The target was ferrous iron transport protein A from Micrococcaceae, possibly just one domain of it. The binding site combined a patch of beta strands, carrying both hydrophobic and charged side chains, with a neighbouring loop and a tail rich in proline and arginine.

Target sequence: MNRALELLSALPLGTRVVVRYRIEGGSTDVLGGLTARDALGVTVATRAGDVVVALADVQLAKPVPPPPPRRSR

The starting design was a helical minibinder of 90 residues: GDEELRELIRRARRLKRRALREGMSAKAIVDEFRRLLRESKGAREIIEYGFAMLDIIVDMAKPILSPEQAVRMILNGIDDFIDAIEDYIQ

In silico complex, binder last:
Amino acid sequence: MNRALELLSALPLGTRVVVRYRIEGGSTDVLGGLTARDALGVTVATRAGDVVVALADVQLAKPVPPPPPRRSR
Amino acid sequence: GDEELRELIRRARRLKRRALREGMSAKAIVDEFRRLLRESKGAREIIEYGFAMLDIIVDMAKPILSPEQAVRMILNGIDDFIDAIEDYIQ
Repeated sequence: MNRALELLSALPLGTRVVVRYRIEGGSTDVLGGLTARDALGVTVATRAGDVVVALADVQLAKPVPPPPPRRSR
Repeated sequence: GDEELRELIRRARRLKRRALREGMSAKAIVDEFRRLLRESKGAREIIEYGFAMLDIIVDMAKPILSPEQAVRMILNGIDDFIDAIEDYIQ
């Protein structure tokens, strides 16, 4: 049952992810860059700021493709 | 060019505002966003990103029982797409 945790531990930092996690009364999702992790949690950098998710609360995770790079012309 | 991408941003923002104003279902929002992408003339890599991101977001949304949570997830995906276009143009 820890495929999401295995994924989050193995992905290179900077990889974009969507993570579903348990909250009071249900669950929610966060989309952003996986910028940090440690034994207790991961940090997902979103447009609205950093979201720290405890590994114990993670229910599902998937990598998402990177957006196209900035055009220079 | 860039004007087609700016028009795409305007259309995506309009869809988001309409979704909130009219209480659109997640399915309706997804259907409209796909139509918007299909009709767009612009950088193919942006359009391909939009379809790819939407497919992942829809797959993640399928098991969600809360209609409100599903809509939030779809709208966050649309916001991400808008940001991607803005970064691409700069």

Every structure and outcome here came from computer prediction, and none was confirmed by experiment. A script chose the mutations, applying each set to the best design so far, the incumbent.

## Design 1

With L65I+D87Y, computed binding went up. Asp87, on binder helix 4, had only grazed target Arg70, whereas tyrosine packed against both Pro69 and Arg70. Aromatic rings sit well against proline and the flat face of arginine, so this was the likelier contributor, although the mutations were not separated. Binder loop position 65 made no steady contact before or after. This design became the incumbent.

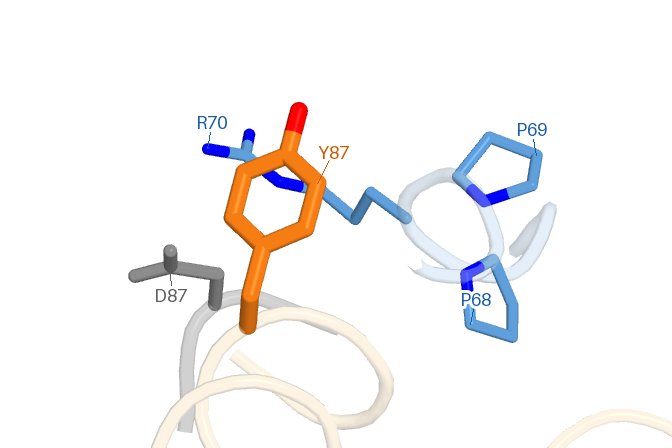
D87Y near target Pro68, Pro69 and Arg70, with the old side chain gray, the new one orange and the target's residues blue. Only one of the repeated predictions is pictured each time, with dashes for its possible hydrogen bonds; a bond that most other predictions lack is treated as absent in the text.

## Design 2

I56V+Q69E+M73L+D79G gave a better predicted binder. Leu73 kept the methionine's contact with target Asp29 and added Val18, a natural hydrophobic partner. On helix 3, Val56 traded target Val64 for Lys62 while keeping Pro65. Glu69 hydrogen-bonded to target Thr28 in place of Ser27 and Asp29, and Gly79 gave up most contact with target Arg47. No single mutation could be credited, and all were carried forward.

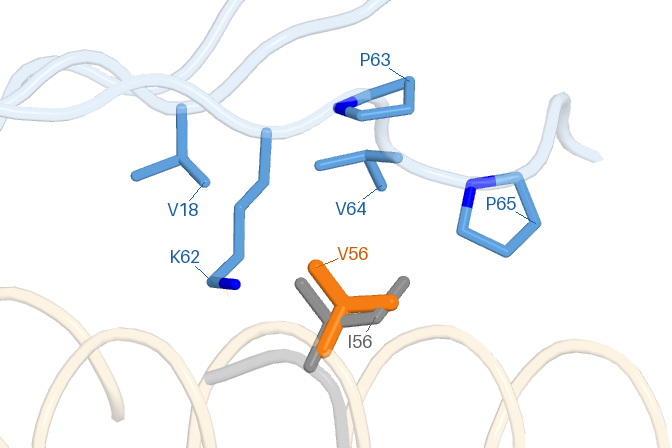
I56V beside target Lys62, Val64 and Pro65.

## Design 3

L73F+D80T was expected to be a much weaker binder. Phe73 reached the same target residues as leucine, Val18 and Asp29. Thr80 still packed on target Leu31 but lost the aspartate's salt bridges to Arg16 and Arg47. Removing a negative charge between arginines was a plausible cause, though the bulkier ring may also have shifted helix 4, since binder Glu69 let go of target Thr28.

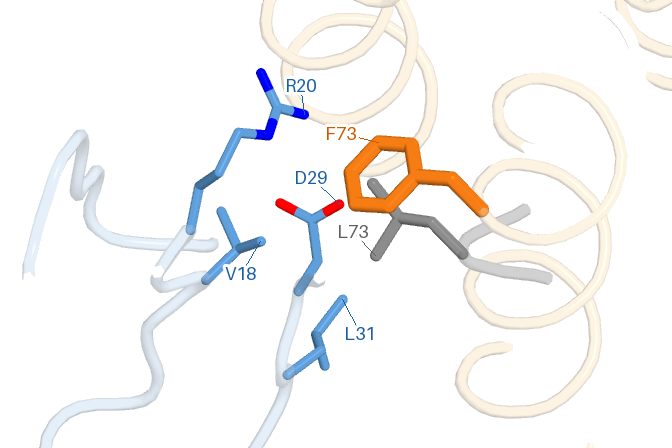
L73F among target Val18, Arg20, Asp29 and Leu31.

## Design 4

Computed binding dropped sharply with D2A+D59A+L73V+Y87L. The alanines removed salt bridges from binder helix 1 to target Arg71 and from helix 3 to target Lys62. The shorter Val73 no longer reached target Val18, and Leu87 lay against target Arg47 instead of Pro69 and Arg70. Any of these losses could have mattered.

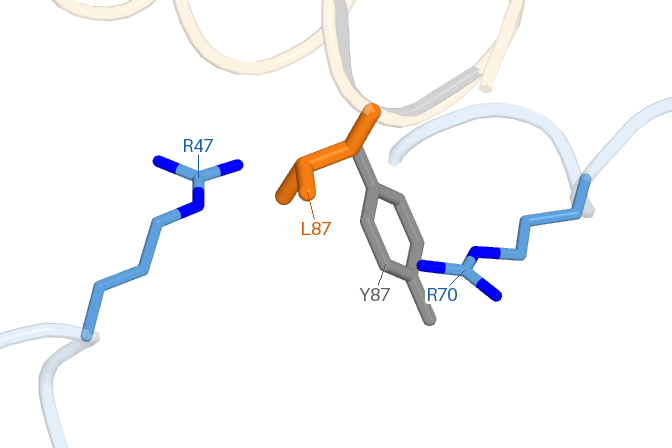
Y87L with target Arg47 and Arg70, the old binder laid onto the new pose.

## Design 5

For L5Q+E45S+D80Q+Y87Q, predicted binding was weaker. Gln80 could hydrogen-bond to target Arg16, but a neutral amide could not replace the aspartate's salt bridges. Gln87 only brushed target Arg70, Ser45 largely withdrew from target Pro68, and binder position 5 had been peripheral anyway. The lost charge and lost ring were the main suspects.

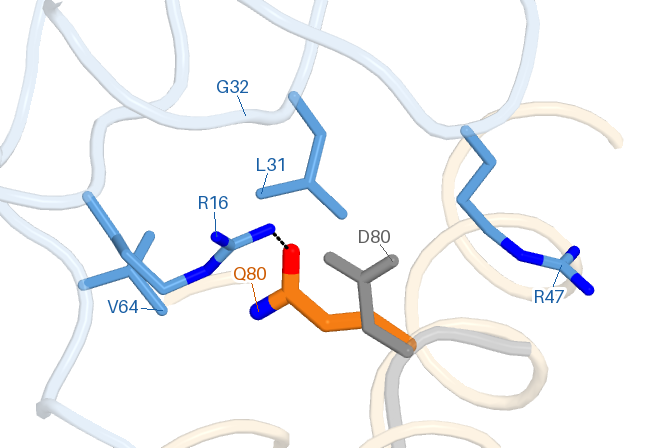
D80Q near target Arg16, Leu31 and Arg47.

## Design 6

A84L+Y88L made a far poorer predicted binder. Binder Tyr88 had packed on target Pro68 and Arg71, with a backbone-to-backbone hydrogen bond to the latter. Leucine merely skimmed that stretch, and the bond disappeared, suggesting that the ring had helped position the tail. Leu84 gained packing on target Pro67, but either failed to compensate or added crowding of its own.

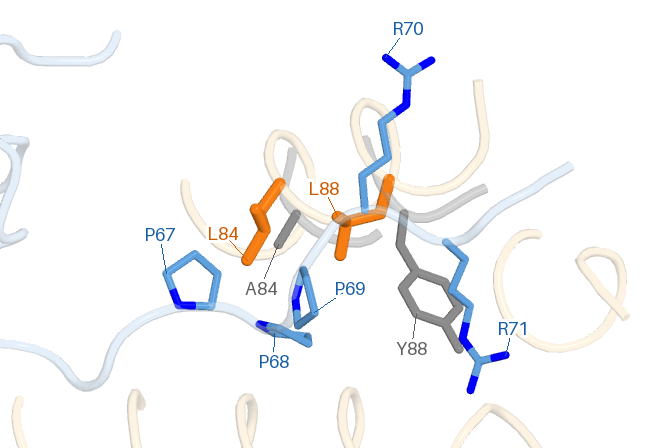
Y88L and A84L along the target tail from Pro67 to Arg71.

## Design 7

E69K+L73D sent computed binding steeply down. Lys69 kept the contacts with target Thr28 and added a hydrogen bond to the backbone of Asp29. Asp73, however, lost target Val18 and put a negative charge near Asp29, probably a poor substitute for hydrophobic packing. Binder Met60 also lost its backbone hydrogen bond to target Arg20.

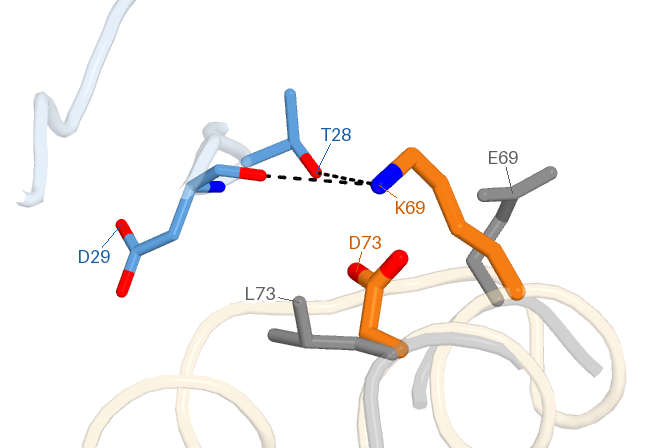
E69K and L73D by target Thr28 and Asp29, the old binder laid onto the new pose.

## Design 8

Predicted binding was much weaker for E45Y+M60Y+I64L+I89Q. Binder Met60 had spread across target Val18, Val19, Arg20, Asp29, Leu60 and Lys62. Tyrosine kept most of that and hydrogen-bonded to Asp29, though a rigid ring may have fitted less comfortably. Binder positions 45 and 64 kept their contacts. At the tail, Gln89 lost the backbone hydrogen bond to target Arg73, and binder Tyr88 came off target Pro68, so the cost may have arisen at either end.

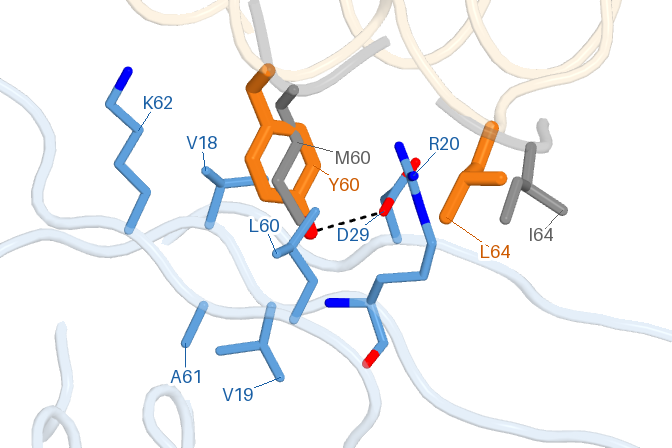
M60Y and I64L near target Val18, Arg20, Asp29, Leu60 and Lys62.

## Design 9

R72A+D83V+A84L+Y87F was a markedly poorer predicted binder. Ala72 could not make the arginine's hydrogen bonds to target Thr28 and the Asp29 backbone, and binder Glu69 and Leu73 lost contacts nearby. Val83 swapped a salt bridge with target Arg47 for packing, Leu84 met target Pro67, and Phe87 held target Arg70 but not Pro69. The start of helix 4 appeared to have loosened, though no cause was isolated.

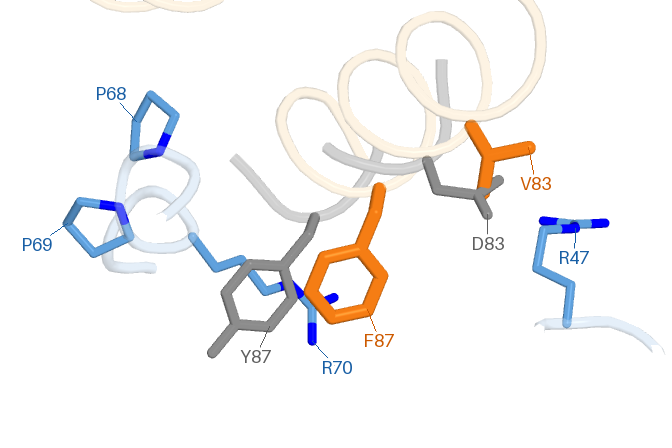
Y87F and D83V with target Arg47, Pro69 and Arg70.

## Design 10

Computed binding went down with E45M+V56I. Met45 retained little of the glutamate's packing on target Pro68. Restoring Ile56 added target Val64, but binder Glu69, Leu73 and Asp80 all lost some packing. The extra methyl group may have nudged helix 4 away, making a local gain costly elsewhere.

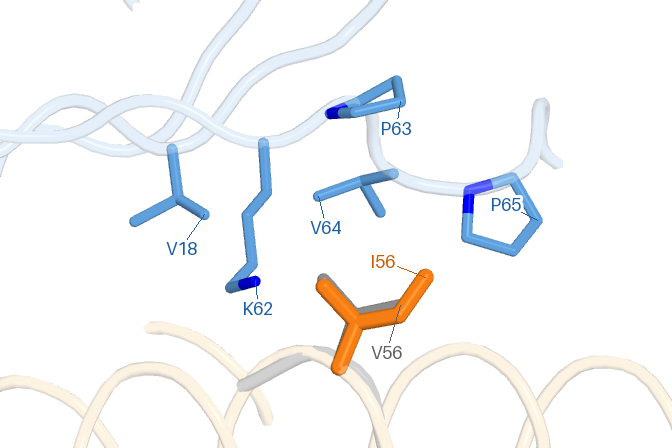
V56I against target Lys62, Val64 and Pro65.

## Design 11

Y49I+A52I+Y88G+Q90W was expected to be a far weaker binder, and no reliable bound arrangement emerged, so its contacts could not be read. In the incumbent, Tyr49 had covered target Pro66 to Pro68, Ala52 had sat on Pro65, Tyr88 had held Pro68 and Arg71, and Gln90 had hydrogen-bonded to Arg70. Removing both rings plausibly left the tail without a seat.

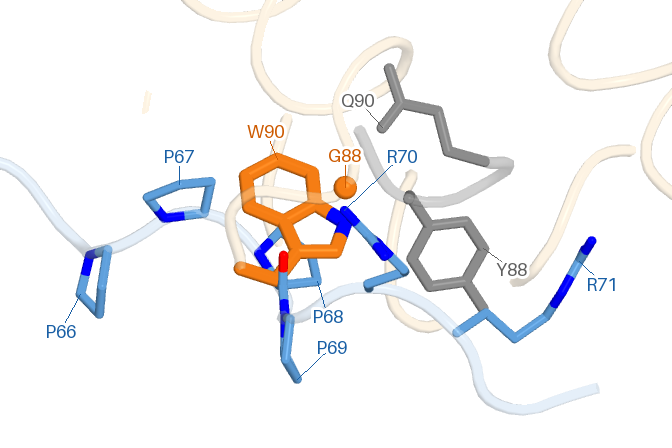
Q90W and Y88G beside target Pro66 to Arg71, the variant laid onto the earlier design's pose.

## Design 12

Predicted binding was stronger with P63Q+I64P, in the binder loop between helices 3 and 4. Gln63 preserved the backbone hydrogen bond to target Arg20 and added packing on target Leu60. Pro64, like the isoleucine, hardly met Arg20, while binder Asp59 gained packing on target Lys62. Moving the proline along may have shaped the loop better for this edge of the strands. This became the new incumbent.

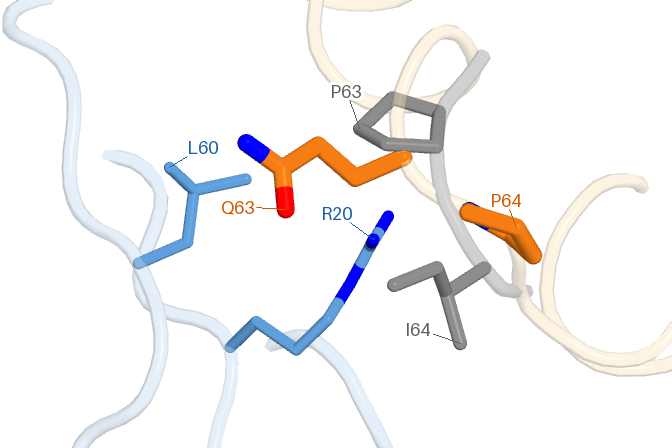
P63Q and I64P next to target Arg20 and Leu60.

## Design 13

With Y49M+N76M, computed binding fell a long way. Binder Tyr49 had lain along target Pro66, Pro67 and Pro68, but methionine reached only Pro68, presumably for lack of a broad, flat surface. Met76 packed on target Asp29, where asparagine had only been loosely near Leu31 and Arg47. That may have disturbed binder Leu73, which lost target Val18.

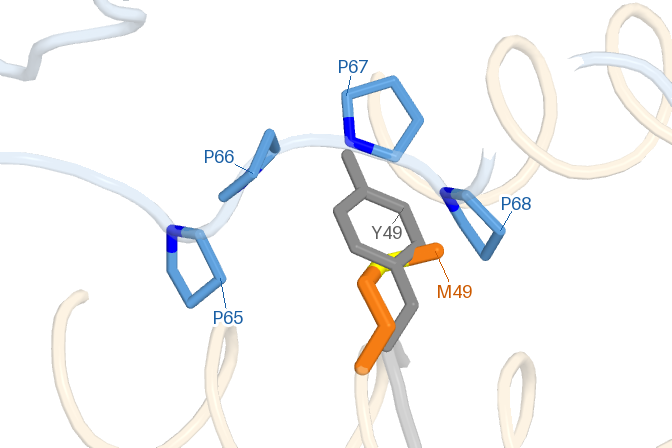
Y49M along target Pro65 to Pro68.

## Design 14

L37I+N76D left predicted binding essentially unchanged, and the incumbent stayed. Position 37, on binder helix 2, had no steady target contact, and Asp76 remained as marginal to target Leu31 and Arg47 as the asparagine. Binder Asp80 lost its salt bridge to Arg47 but kept target Arg16, hinting that the Arg47 pairing was dispensable.

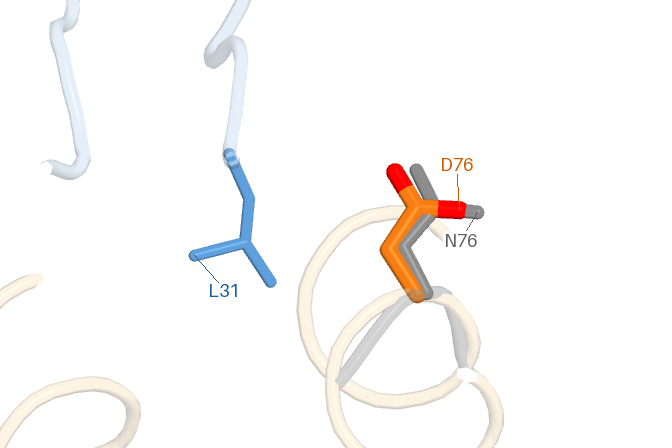
N76D near target Leu31.

## Design 15

M60Y+N76K produced a poorer predicted binder. Tyr60 hydrogen-bonded to target Asp29 and the Arg20 backbone but gave up the methionine's packing on Arg20, and Lys76 bonded to the Asp29 backbone. Binder Met53, Asp59 and Gln63 all lost packing. Together with design 8, this suggested that flexible methionine suited this uneven surface better, although tyrosine was never tried alone.

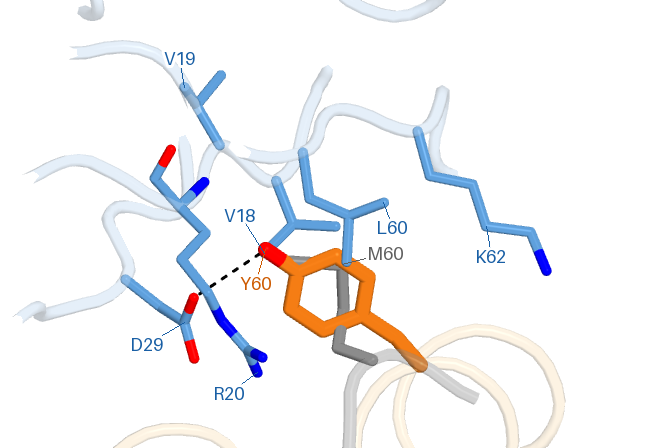
M60Y among target Val18, Arg20, Asp29, Leu60 and Lys62.

## Design 16

A84I+Y88F was expected to be a weaker binder. Phe88 kept the packing on target Pro68 and Arg71 but lost the backbone hydrogen bond to Arg71. That bond did not involve the tyrosine hydroxyl, so a small shift in position was the likely reason. Ile84 pressed on target Pro67, and as with Leu84 earlier, added bulk there came with lower computed binding.

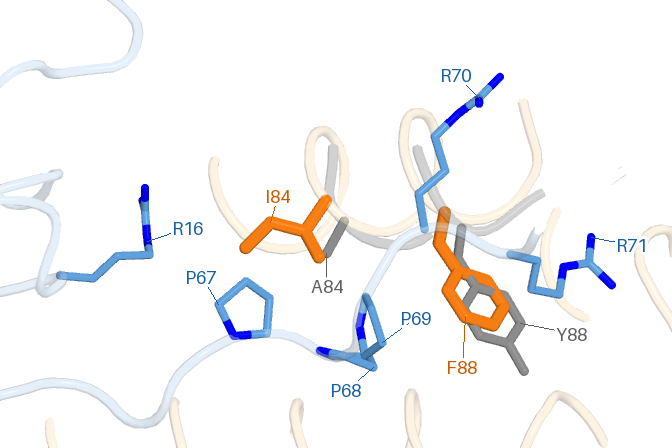
Y88F and A84I near target Pro67, Pro68 and Arg71.

## Design 17

Computed binding held about level with Y49F+D83S, so neither was adopted. Phe49 covered the same target prolines as tyrosine, suggesting that the ring mattered more than the hydroxyl. Ser83 gave up the salt bridge to target Arg47 at no evident net cost, perhaps helped by a new backbone hydrogen bond between binder Asn76 and that arginine.

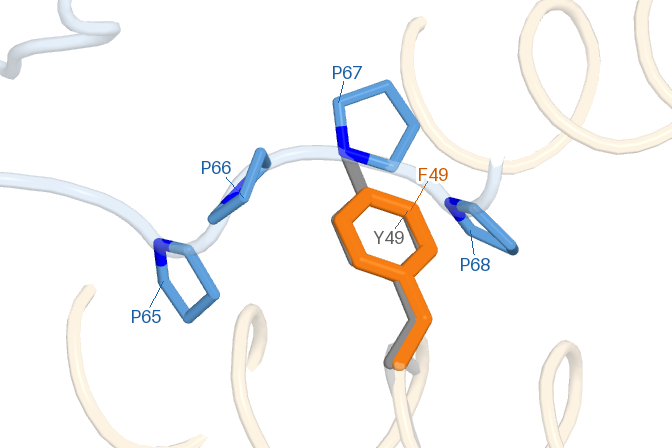
Y49F along target Pro65 to Pro68.

## Design 18

D2S+I65A+L73Q+D80S made predicted binding far weaker. Ser2 reduced the salt bridge with target Arg71 to a hydrogen bond. Ile65, which by now packed on target Arg20 and Thr28, became an alanine touching Ser27 instead. Gln73 lost target Val18, and Ser80 lost the bridges to target Arg16 and Arg47. The changes at binder positions 73 and 80 echoed earlier losses, though the blame could not be divided.

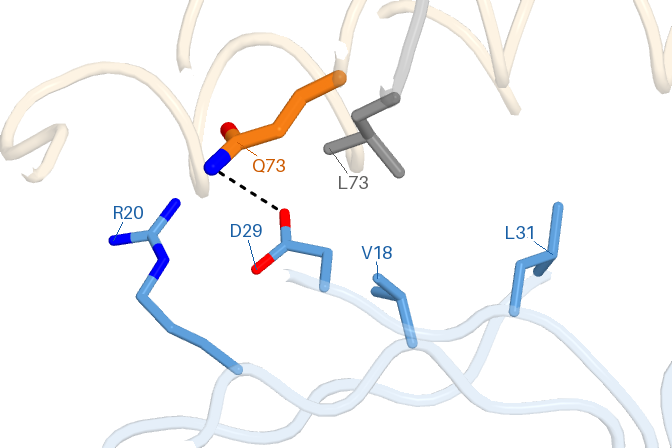
L73Q among target Val18, Arg20, Asp29 and Leu31.

## What the predictions favor

Design 12 was the best overall and a far better predicted binder than the start. It carried I56V+P63Q+I64P+L65I+Q69E+M73L+D79G+D87Y.

Final sequence: GDEELRELIRRARRLKRRALREGMSAKAIVDEFRRLLRESKGAREIIEYGFAMLDVIVDMAKQPISPEEAVRLILNGIGDFIDAIEYYIQ

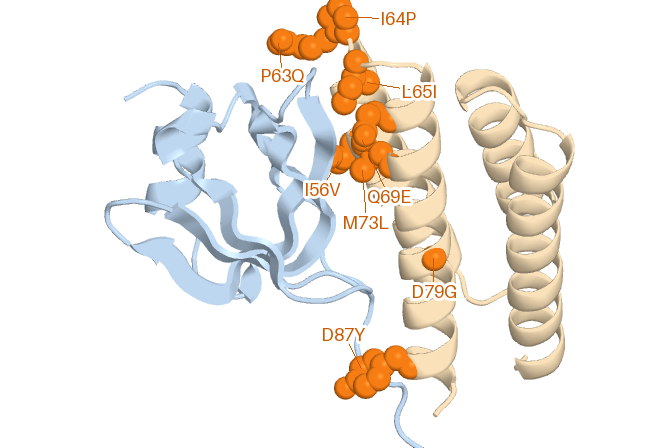
The whole final complex, with the target pale blue, the binder pale orange and the side chains that differ from the start as orange spheres.

Because mutations always came in groups, preferences at single positions were inferences. Against the target's proline-rich tail, the predictions favored aromatic rings at binder positions 49, 87 and 88. Tyrosine or phenylalanine served at 49, while tyrosine fared best at the other two, with a small alanine nearby at 84.

On the strands, they favored binder Met60 and Leu73 over target Val18, valine at 56, and a loop with Gln63, Pro64 and Ile65 around target Arg20 and Leu60. The favored polar contacts were binder Asp80 with target Arg16, and binder Glu69 and Arg72 with target Thr28. Binder Asp2 and Asp59 also paired with basic target residues, whereas individual salt bridges to target Arg47 looked more expendable.

The changes to avoid, by these predictions, were stripping the rings from the tail, neutralizing binder Asp80, making position 73 polar, smaller or aromatic, and adding bulk at 60 or 84, where new contacts repeatedly came with weaker computed binding.